# Shaping a minibinder against BolA

The surface that this binder covers on BolA, a transcriptional regulator from Holospora, is the exposed face of a helix together with neighbouring loops and a stretch of strand. The binder, a helical protein of 94 residues, lays its first two helices against it.

Target sequence: MNFTTDSSVTNVVWVHQQLIQAFPGALVTVTDTRKDDQHLSVHIITALFKDVSLIQRHRQVYSALQGETGYRVHALSLCTQTPEEAS

Starting binder sequence: NLSEKEKLKRLLREAEAEMMIFLSYAQQVKKASPEQKEKAEKEALEVMKSMADSPSPPKEGIRFIRKLRRKNKKKLKKYKKLAKKLKKLKKKLQ

In silico complex, binder last:
């Protein structure tokens, strides 16, 4: 499967694509909180976070976004959970 | 060999990335129960200690970790103060 980083996609779509690629099977919800494609809220739920400390989860997510937070996307709010934590 | 300016820019970008990750983590911890906060802060301190012991840790990240150890594992407000101090140091190193 050939994924492209096409600049014509919204940042909502781009962030979602990067995270579903990096975390297979994850439930990823990306919300454009100000309708400007620059202030995004991300909620990611995956069993892959089991036994991963909260700070390492955030590191993994930021790594999956290739250092583009703060550049491509002005602000990103992030919540990471396992399915058990999400109830 | 990278120029001194380029080496400094690289270290600054790395320190800014580490700070953004930590601030993001702190926002999630802010909503957690007191017990979950304590656990998360203890884990974060251990991760940051291992980073500081690495062969080439970012200089600004080391300073950030040391301030976290000495002061506490506390509130987002204190992390914002540290971010301002990092920004001043970045400017001074230009």
């Amino acid at each position: 499967m050939n994924f492209t980083t096409d600049s014509s996609v919204t940042n909502v779509v781009w962030v979602h694509q990067q995270l579903i690629q990096a975390f297979p099977g994850a439930l990823v919800t990306v919300t454009d909180t100000r309708k400007d494609d620059q202030h995004l809220s991300v909620h990611i739920i995956t069993a892959l976070f089991k036994d991963v400390s909260l700070i390492q989860r955030h590191r993994q997510v930021y790594s999956a976004l290739q250092g583009e937070t703060g550049y491509r996307v002005h602000a990103l709010s992030l919540c990471t959970q396992t399915p058990e934590e999400a109830s | 060999n990278l120029s001194e300016k380029e080496k400094l820019k690289r270290l600054l970008r790395e320190a800014e990335a580490e700070m953004m990750i930590f601030l993001s983590y702190a926002q999630q911890v802010k909503k957690a129960s007191p017990e979950q906060k304590e656990k998360a802060e203890k884990e974060a301190l251990e991760v940051m200690k291992s980073m500081a012991d690495s062969p080439s840790p970012p200089k600004e990240g080391i300073r950030f970790i040391r301030k976290l150890r000495r002061k506490n594992k506390k509130k987002l407000k204190k992390y914002k103060k540290l971010a301002k101090k990092l920004k001043k140091l970045k400017k001074k190193l230009q």

All structures and binding outcomes here are computed predictions, and none has been measured.

At the outset, the binder's first helix runs past the target's Tyr71, Tyr62, Arg59 and His58, while its second meets the target's Ser53, Ile55 and Gln56. Each step swaps one or more binder residues in the running best and is judged against that design.

## Step 1: Position 43

The first swap is glutamate 43 to phenylalanine, in the second helix, where the glutamate rests against the target's Ser53.

The modelled interface deteriorates sharply, and the starting design stays. The variant has no reliable placement on the target. A bulky, nonpolar ring probably suits this polar spot poorly.

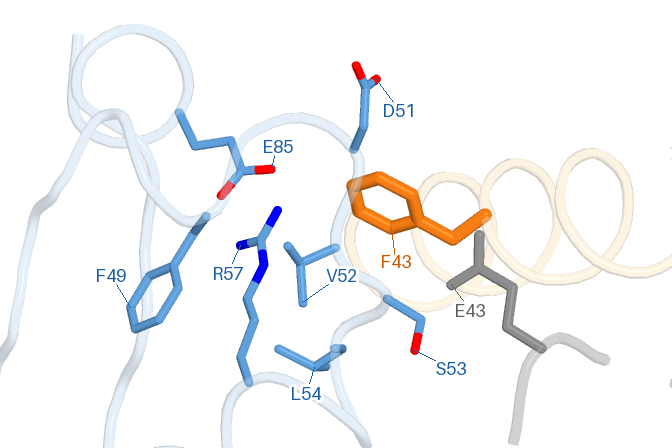
Glutamate 43 to phenylalanine near the target's Ser53 and Leu54, with the old side chain gray, the new one orange and target residues blue. Only one of the repeated predictions is pictured each time, with dashes for its possible hydrogen bonds; some don't hold up in repeat predictions, and the text doesn't count them.

## Step 2: Position 25

In the first helix, tyrosine 25 to serine replaces a ring that lies against the target's Leu54 and Ile55. This residue's backbone also hydrogen-bonds to the target's His58.

The swap is dropped, as the modelled interface deteriorates badly. No dependable binding arrangement emerges, plausibly because serine is too small and polar to cover the hydrophobic pair.

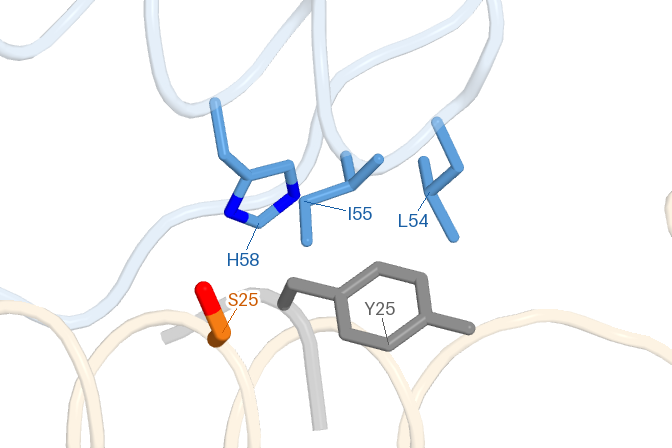
Tyrosine 25 to serine, with the target's Leu54, Ile55 and His58.

## Step 3: Position 51

Methionine 51 to isoleucine alters a second-helix residue that only grazes the target's Arg59.

The modelled interface holds steady, and methionine stays. Isoleucine makes the same glancing contact, so the exchange of nonpolar shapes probably has little to act on.

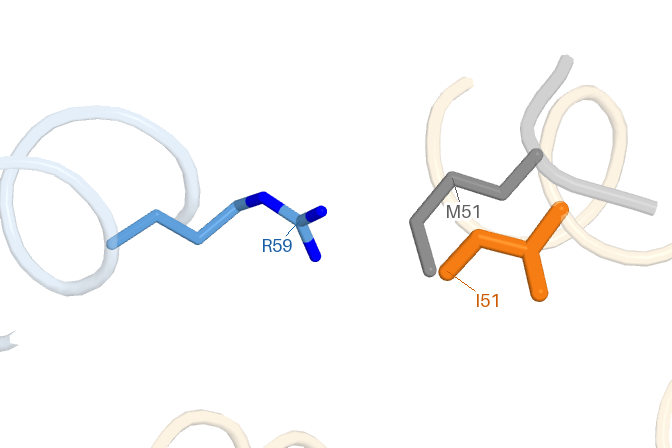
Methionine 51 to isoleucine beside the target's Arg59.

## Step 4: Positions 24, 25, 43 and 51

This step combines serine 24 to phenylalanine, tyrosine 25 to lysine, glutamate 43 to aspartate and methionine 51 to glycine. Ser24 hydrogen-bonds to the target's His58 and touches its Tyr62; the others meet the target's Leu54 and Ile55, Ser53 and, faintly, Arg59, respectively.

A steep deterioration of the modelled interface rules the set out, and its placement is uncertain. Crowding at 24 and a charge on the hydrophobic patch at 25 are possible causes, though neither is isolated.

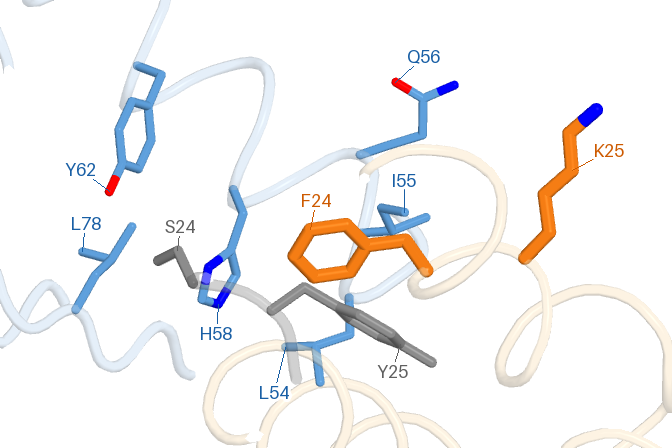
Serine 24 to phenylalanine and tyrosine 25 to lysine, with the target's Leu54, Ile55, His58 and Tyr62.

## Step 5: Positions 20 and 21

Methionine 20 to asparagine and isoleucine 21 to glutamine put amides in the middle of the first helix. Met20 contacts the target's Tyr62 and Thr69, and Ile21 its His58, Arg59 and Tyr62.

The modelled interface deteriorates, and neither swap is kept. The variant cannot be positioned with confidence. Burying amides costs them their water, which may explain the pair's result.

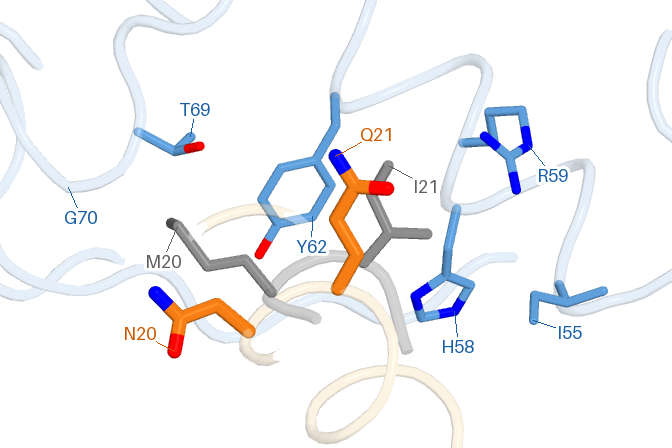
Methionine 20 to asparagine and isoleucine 21 to glutamine around the target's Arg59, Tyr62 and Thr69.

## Step 6: Positions 28 and 44

Glutamine 28 to alanine accompanies alanine 44 to valine. Gln28 hydrogen-bonds to the target's His58 and Thr80 and touches its Leu54 and Cys79; Ala44 sits against the target's Ile55.

The pair is set aside because the modelled interface deteriorates. With no trustworthy arrangement to inspect, lost hydrogen bonds at 28 and added bulk at 44 both remain candidates.

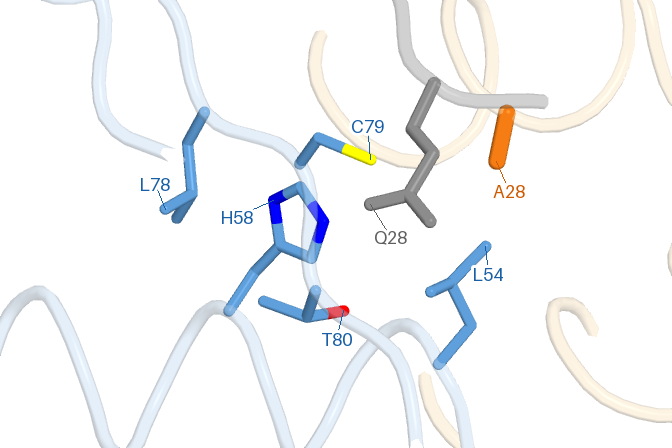
Glutamine 28 to alanine, with the target's Leu54, His58, Cys79 and Thr80.

## Step 7: Position 17

Alanine 17 to glutamine lengthens a first-helix side chain that makes no lasting contact with the target.

The modelled interface improves, and this variant becomes the running best. Gln17 hydrogen-bonds to the backbone of the target's Gly67 and Thr69, while binder Glu16 gains a hydrogen bond to the target's Tyr71. The amide apparently reaches loop backbone groups that alanine cannot.

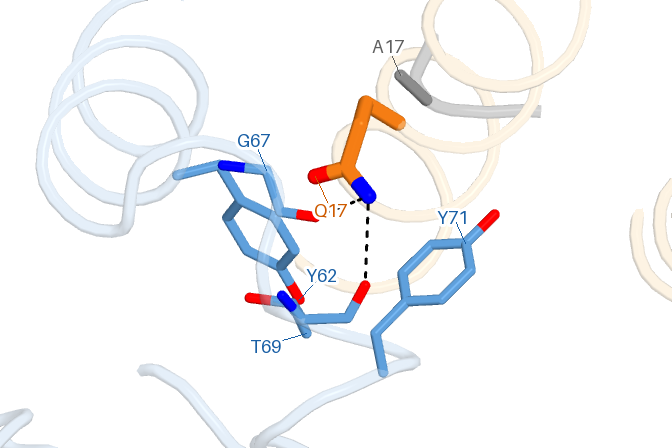
Alanine 17 to glutamine near the target's Gly67, Thr69 and Tyr71.

## Step 8: Positions 16 and 20

Next come glutamate 16 to isoleucine and methionine 20 to phenylalanine. Glu16 holds the hydrogen bond to the target's Tyr71, and Met20 now touches the target's Tyr62, Thr69 and Gly70.

Both are carried forward, since the modelled interface improves. Ile16 leans on Tyr71, and Phe20 keeps methionine's partners. Binder Arg13 also reaches the target's Gly67, and binder Lys90 hydrogen-bonds to the backbone of its Gly70. Better nonpolar cover of the tyrosines is a likely reason, though credit belongs to the pair.

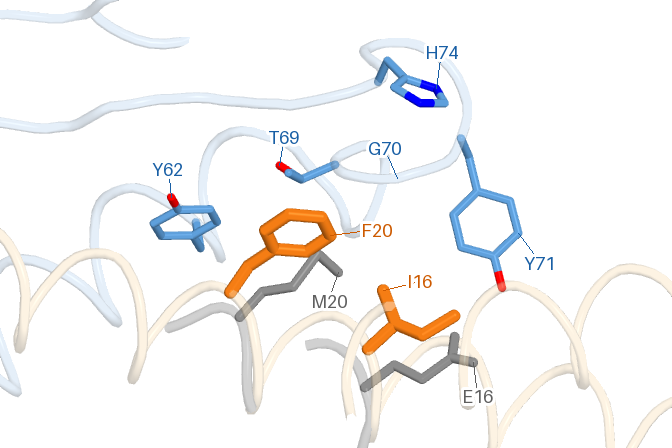
Glutamate 16 to isoleucine and methionine 20 to phenylalanine, with the target's Tyr62, Gly70 and Tyr71.

## Step 9: Position 47

Valine 47 to glutamate introduces a charge where the second helix touches the target's Ile55.

Here the modelled interface improves, and Glu47 joins the running best. It gives up the Ile55 contact and hydrogen-bonds to the target's Ser53. A long, polar side chain seems to suit this edge of the hydrophobic patch.

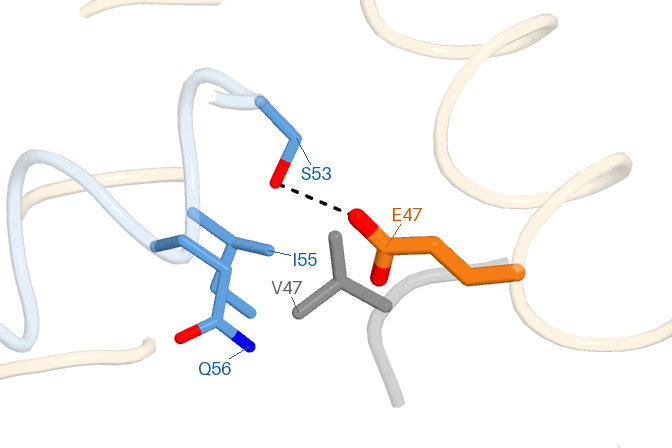
Valine 47 to glutamate near the target's Ser53, Ile55 and Gln56.

## Step 10: Position 24

Serine 24 to proline removes a hydroxyl from a residue that now hydrogen-bonds to the target's His58 and Tyr62.

The modelled interface deteriorates greatly, so serine stays. Pro24 merely brushes the target's His58, Leu76 and Leu78. Binder Ile16 and Phe20 pick up new neighbours, but binder Arg13 loses its hold on the target's Gly67 and Glu68. Proline cannot donate hydrogen bonds and probably distorts the helix.

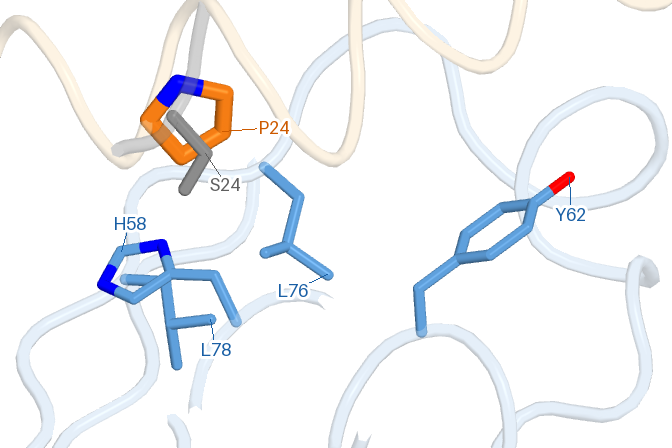
Serine 24 to proline, with the target's His58, Tyr62, Leu76 and Leu78.

## Step 11: Position 21

Isoleucine 21 to valine trims one carbon from the side chain lying against the target's His58, Arg59 and Tyr62.

The modelled interface is essentially unchanged, and the swap is not adopted. Valine keeps the same partners, although binder Gln28 fits less closely against His58. Either branched, nonpolar residue appears sufficient.

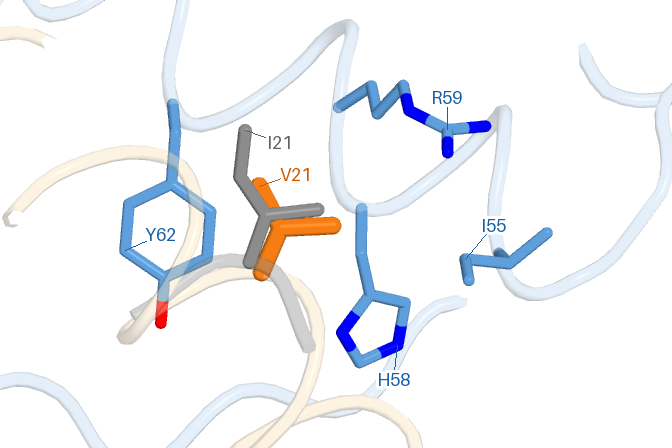
Isoleucine 21 to valine against the target's His58, Arg59 and Tyr62.

## Step 12: Positions 13, 17, 43 and 47

The swaps are arginine 13 to phenylalanine, glutamine 17 to histidine, glutamate 43 to asparagine and glutamate 47 to tyrosine. Arg13 forms a salt bridge with the target's Glu68 and, like Gln17, hydrogen-bonds to the loop backbone. Glu43 hydrogen-bonds to the backbone of the target's Leu54, and Glu47 to its Ser53.

The modelled interface deteriorates severely, leaving the running best in place. No convincing complex is predicted, perhaps because polar links at both ends of the site are disturbed together.

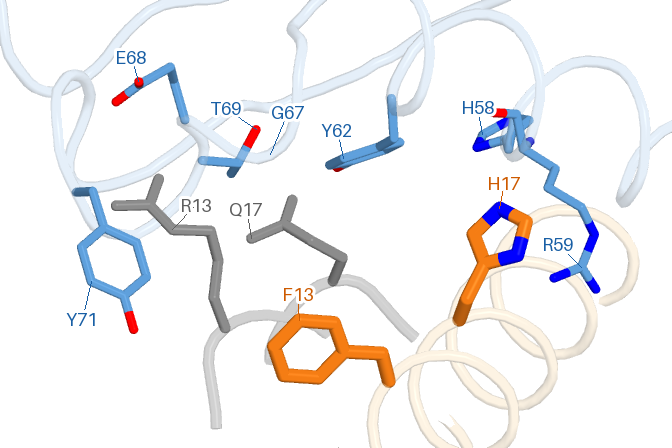
Arginine 13 to phenylalanine and glutamine 17 to histidine, with the target's Gly67, Glu68, Thr69 and Tyr71.

## Step 13: Positions 21, 22, 25 and 51

Isoleucine 21 to valine returns with phenylalanine 22 to isoleucine, tyrosine 25 to phenylalanine and methionine 51 to lysine. Ile21 meets the target's His58, Arg59 and Tyr62, and Tyr25 its Leu54 and Ile55. Phe22 and Met51 currently have no steady partner.

The modelled interface improves, and all four enter the running best. Val21 and Phe25 preserve the earlier contacts, Ile22 remains unengaged, and Lys51 sits near the target's Arg59 despite their like charges. These contacts do not explain the gain, but they suggest that position 25 can do without its hydroxyl.

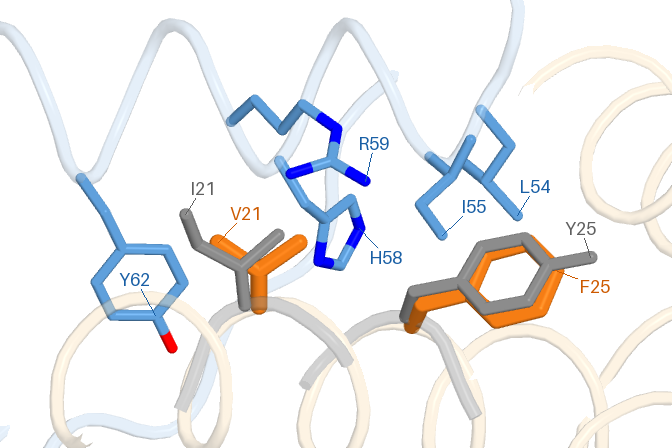
Isoleucine 21 to valine and tyrosine 25 to phenylalanine, with the target's Leu54, Ile55, His58 and Tyr62.

## Step 14: Positions 12, 16, 28 and 47

This variant carries leucine 12 to tryptophan, isoleucine 16 to leucine, glutamine 28 to methionine and glutamate 47 to tyrosine. Leu12 skims the target's Tyr71, and Ile16 rests on it. Gln28 hydrogen-bonds to the target's His58 and Thr80, while Glu47 now forms a salt bridge with its Arg59.

None is retained, for the modelled interface deteriorates markedly. The binder's placement is unresolved. Losing the polar links at 28 and 47 could contribute, but the swaps cannot be separated.

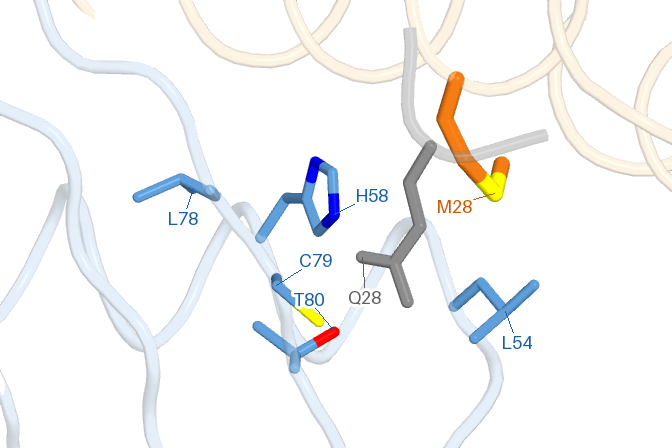
Glutamine 28 to methionine near the target's His58, Cys79 and Thr80.

## Step 15: Position 44

Alanine 44 to threonine enlarges a second-helix residue facing the target's Ile55.

The modelled interface deteriorates, and alanine remains. Threonine still touches Ile55, so no lost contact accounts for this. Its branched side chain may fit the space poorly or, like the valine in step 6, be less suited to a helix.

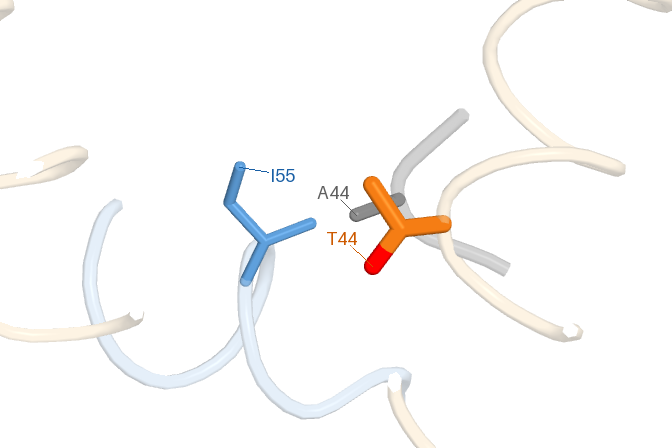
Alanine 44 to threonine beside the target's Ile55.

## Step 16: Positions 12, 21, 44 and 47

Leucine 12 to methionine is joined by valine 21 to serine, alanine 44 to proline and glutamate 47 to arginine. The old residues respectively graze the target's Tyr71, nestle among its His58, Arg59 and Tyr62, touch its Ile55, and pair with its Arg59.

The modelled interface deteriorates heavily, and the set is discarded. No credible binding position is found. Lost nonpolar contact, a proline within a helix and repulsion from Arg59 are all possible causes.

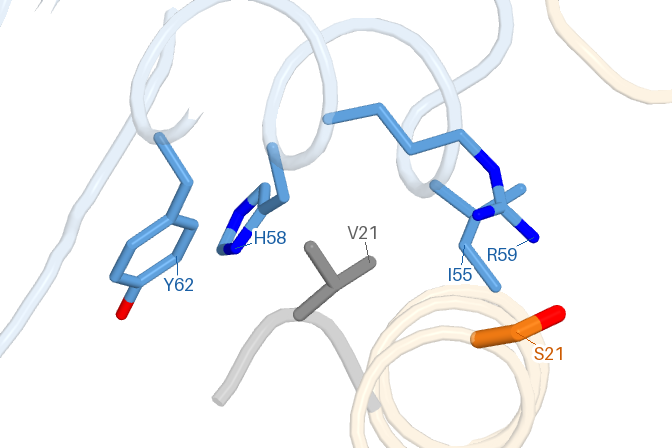
Valine 21 to serine, with the target's His58, Arg59 and Tyr62.

## Step 17: Positions 43 and 80

Glutamate 43 to aspartate and lysine 80 to arginine both conserve charge. Glu43 touches the target's Ser53, while Lys80, in the fourth helix, has no regular target contact.

Little changes in the modelled interface, so the running best stands. Asp43 still meets Ser53, and Arg80 stays unengaged. Position 43 seems to accept either acid.

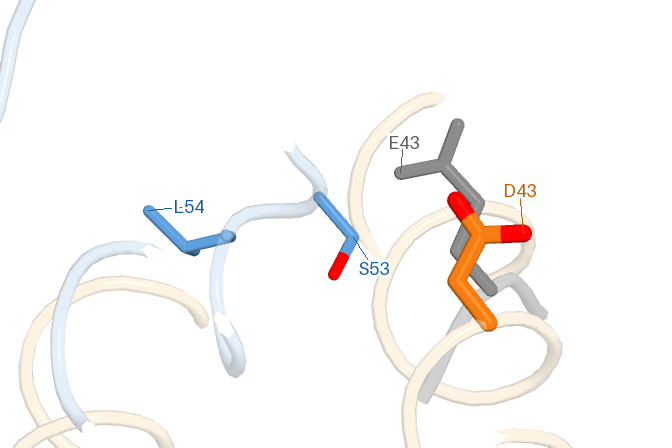
Glutamate 43 to aspartate near the target's Ser53 and Leu54.

## Step 18: Position 18

Glutamate 18 to tryptophan replaces a first-helix residue that forms a salt bridge with the target's Arg59.

The modelled interface stays about level, and glutamate is kept. Trp18 lies against Arg59, while binder Ala40 loses contact with the target's Leu54 and binder Lys51 is no longer close to Arg59. Aromatic contact with the arginine may offset the lost bridge.

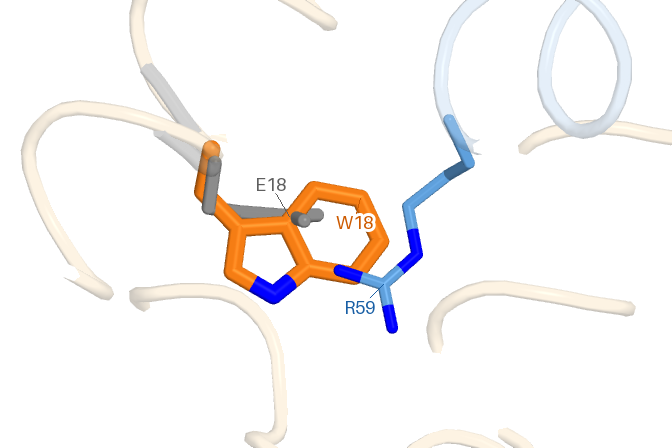
Glutamate 18 to tryptophan beside the target's Arg59.

## The resulting design

The overall best is the design from step 13, which also carries the swaps from steps 7, 8 and 9. Its modelled interface is confidently predicted and far better than that of the starting design.

Final binder sequence: NLSEKEKLKRLLREAIQEMFVILSFAQQVKKASPEQKEKAEKEALEEMKSKADSPSPPKEGIRFIRKLRRKNKKKLKKYKKLAKKLKKLKKKLQ

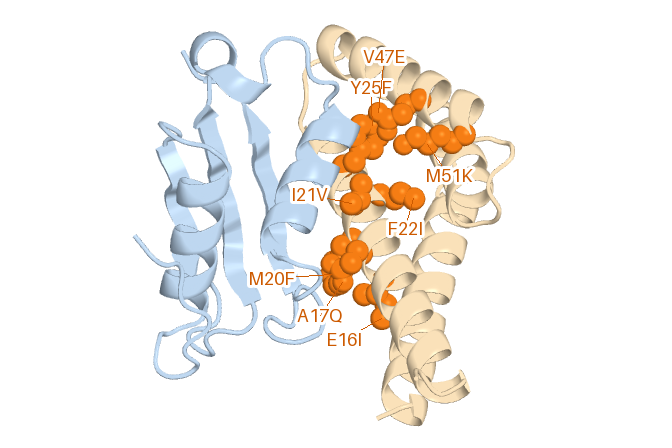
The final complex, with the target pale blue, the binder pale orange and side chains that differ from the start as orange spheres.

## What this target wants from a binder

The predictions favor a nonpolar centre along the first helix: a ring at binder position 25 over the target's Leu54 and Ile55, isoleucine or valine at 21, and the pairing of Ile16 and Phe20 against the target's Tyr71 and Tyr62.

They also favor polar side chains among and around these. Binder Gln17 and Arg13 hold the target's loop around Gly67, Ser24 bonds to its His58 and Tyr62, and Gln28 reaches its Thr80, although Arg13 and Gln28 are changed only alongside other residues. On the second helix, the preference is for an acid at 43, alanine at 44 and glutamate at 47, within reach of the target's Ser53 or Arg59. Binder positions 18 and 51 appear more permissive.

The clearest swaps to avoid, by these predictions, are serine at 25, proline at 24, phenylalanine at 43 and threonine at 44. Combinations that make position 21 polar or remove the amide at 28 also fare poorly.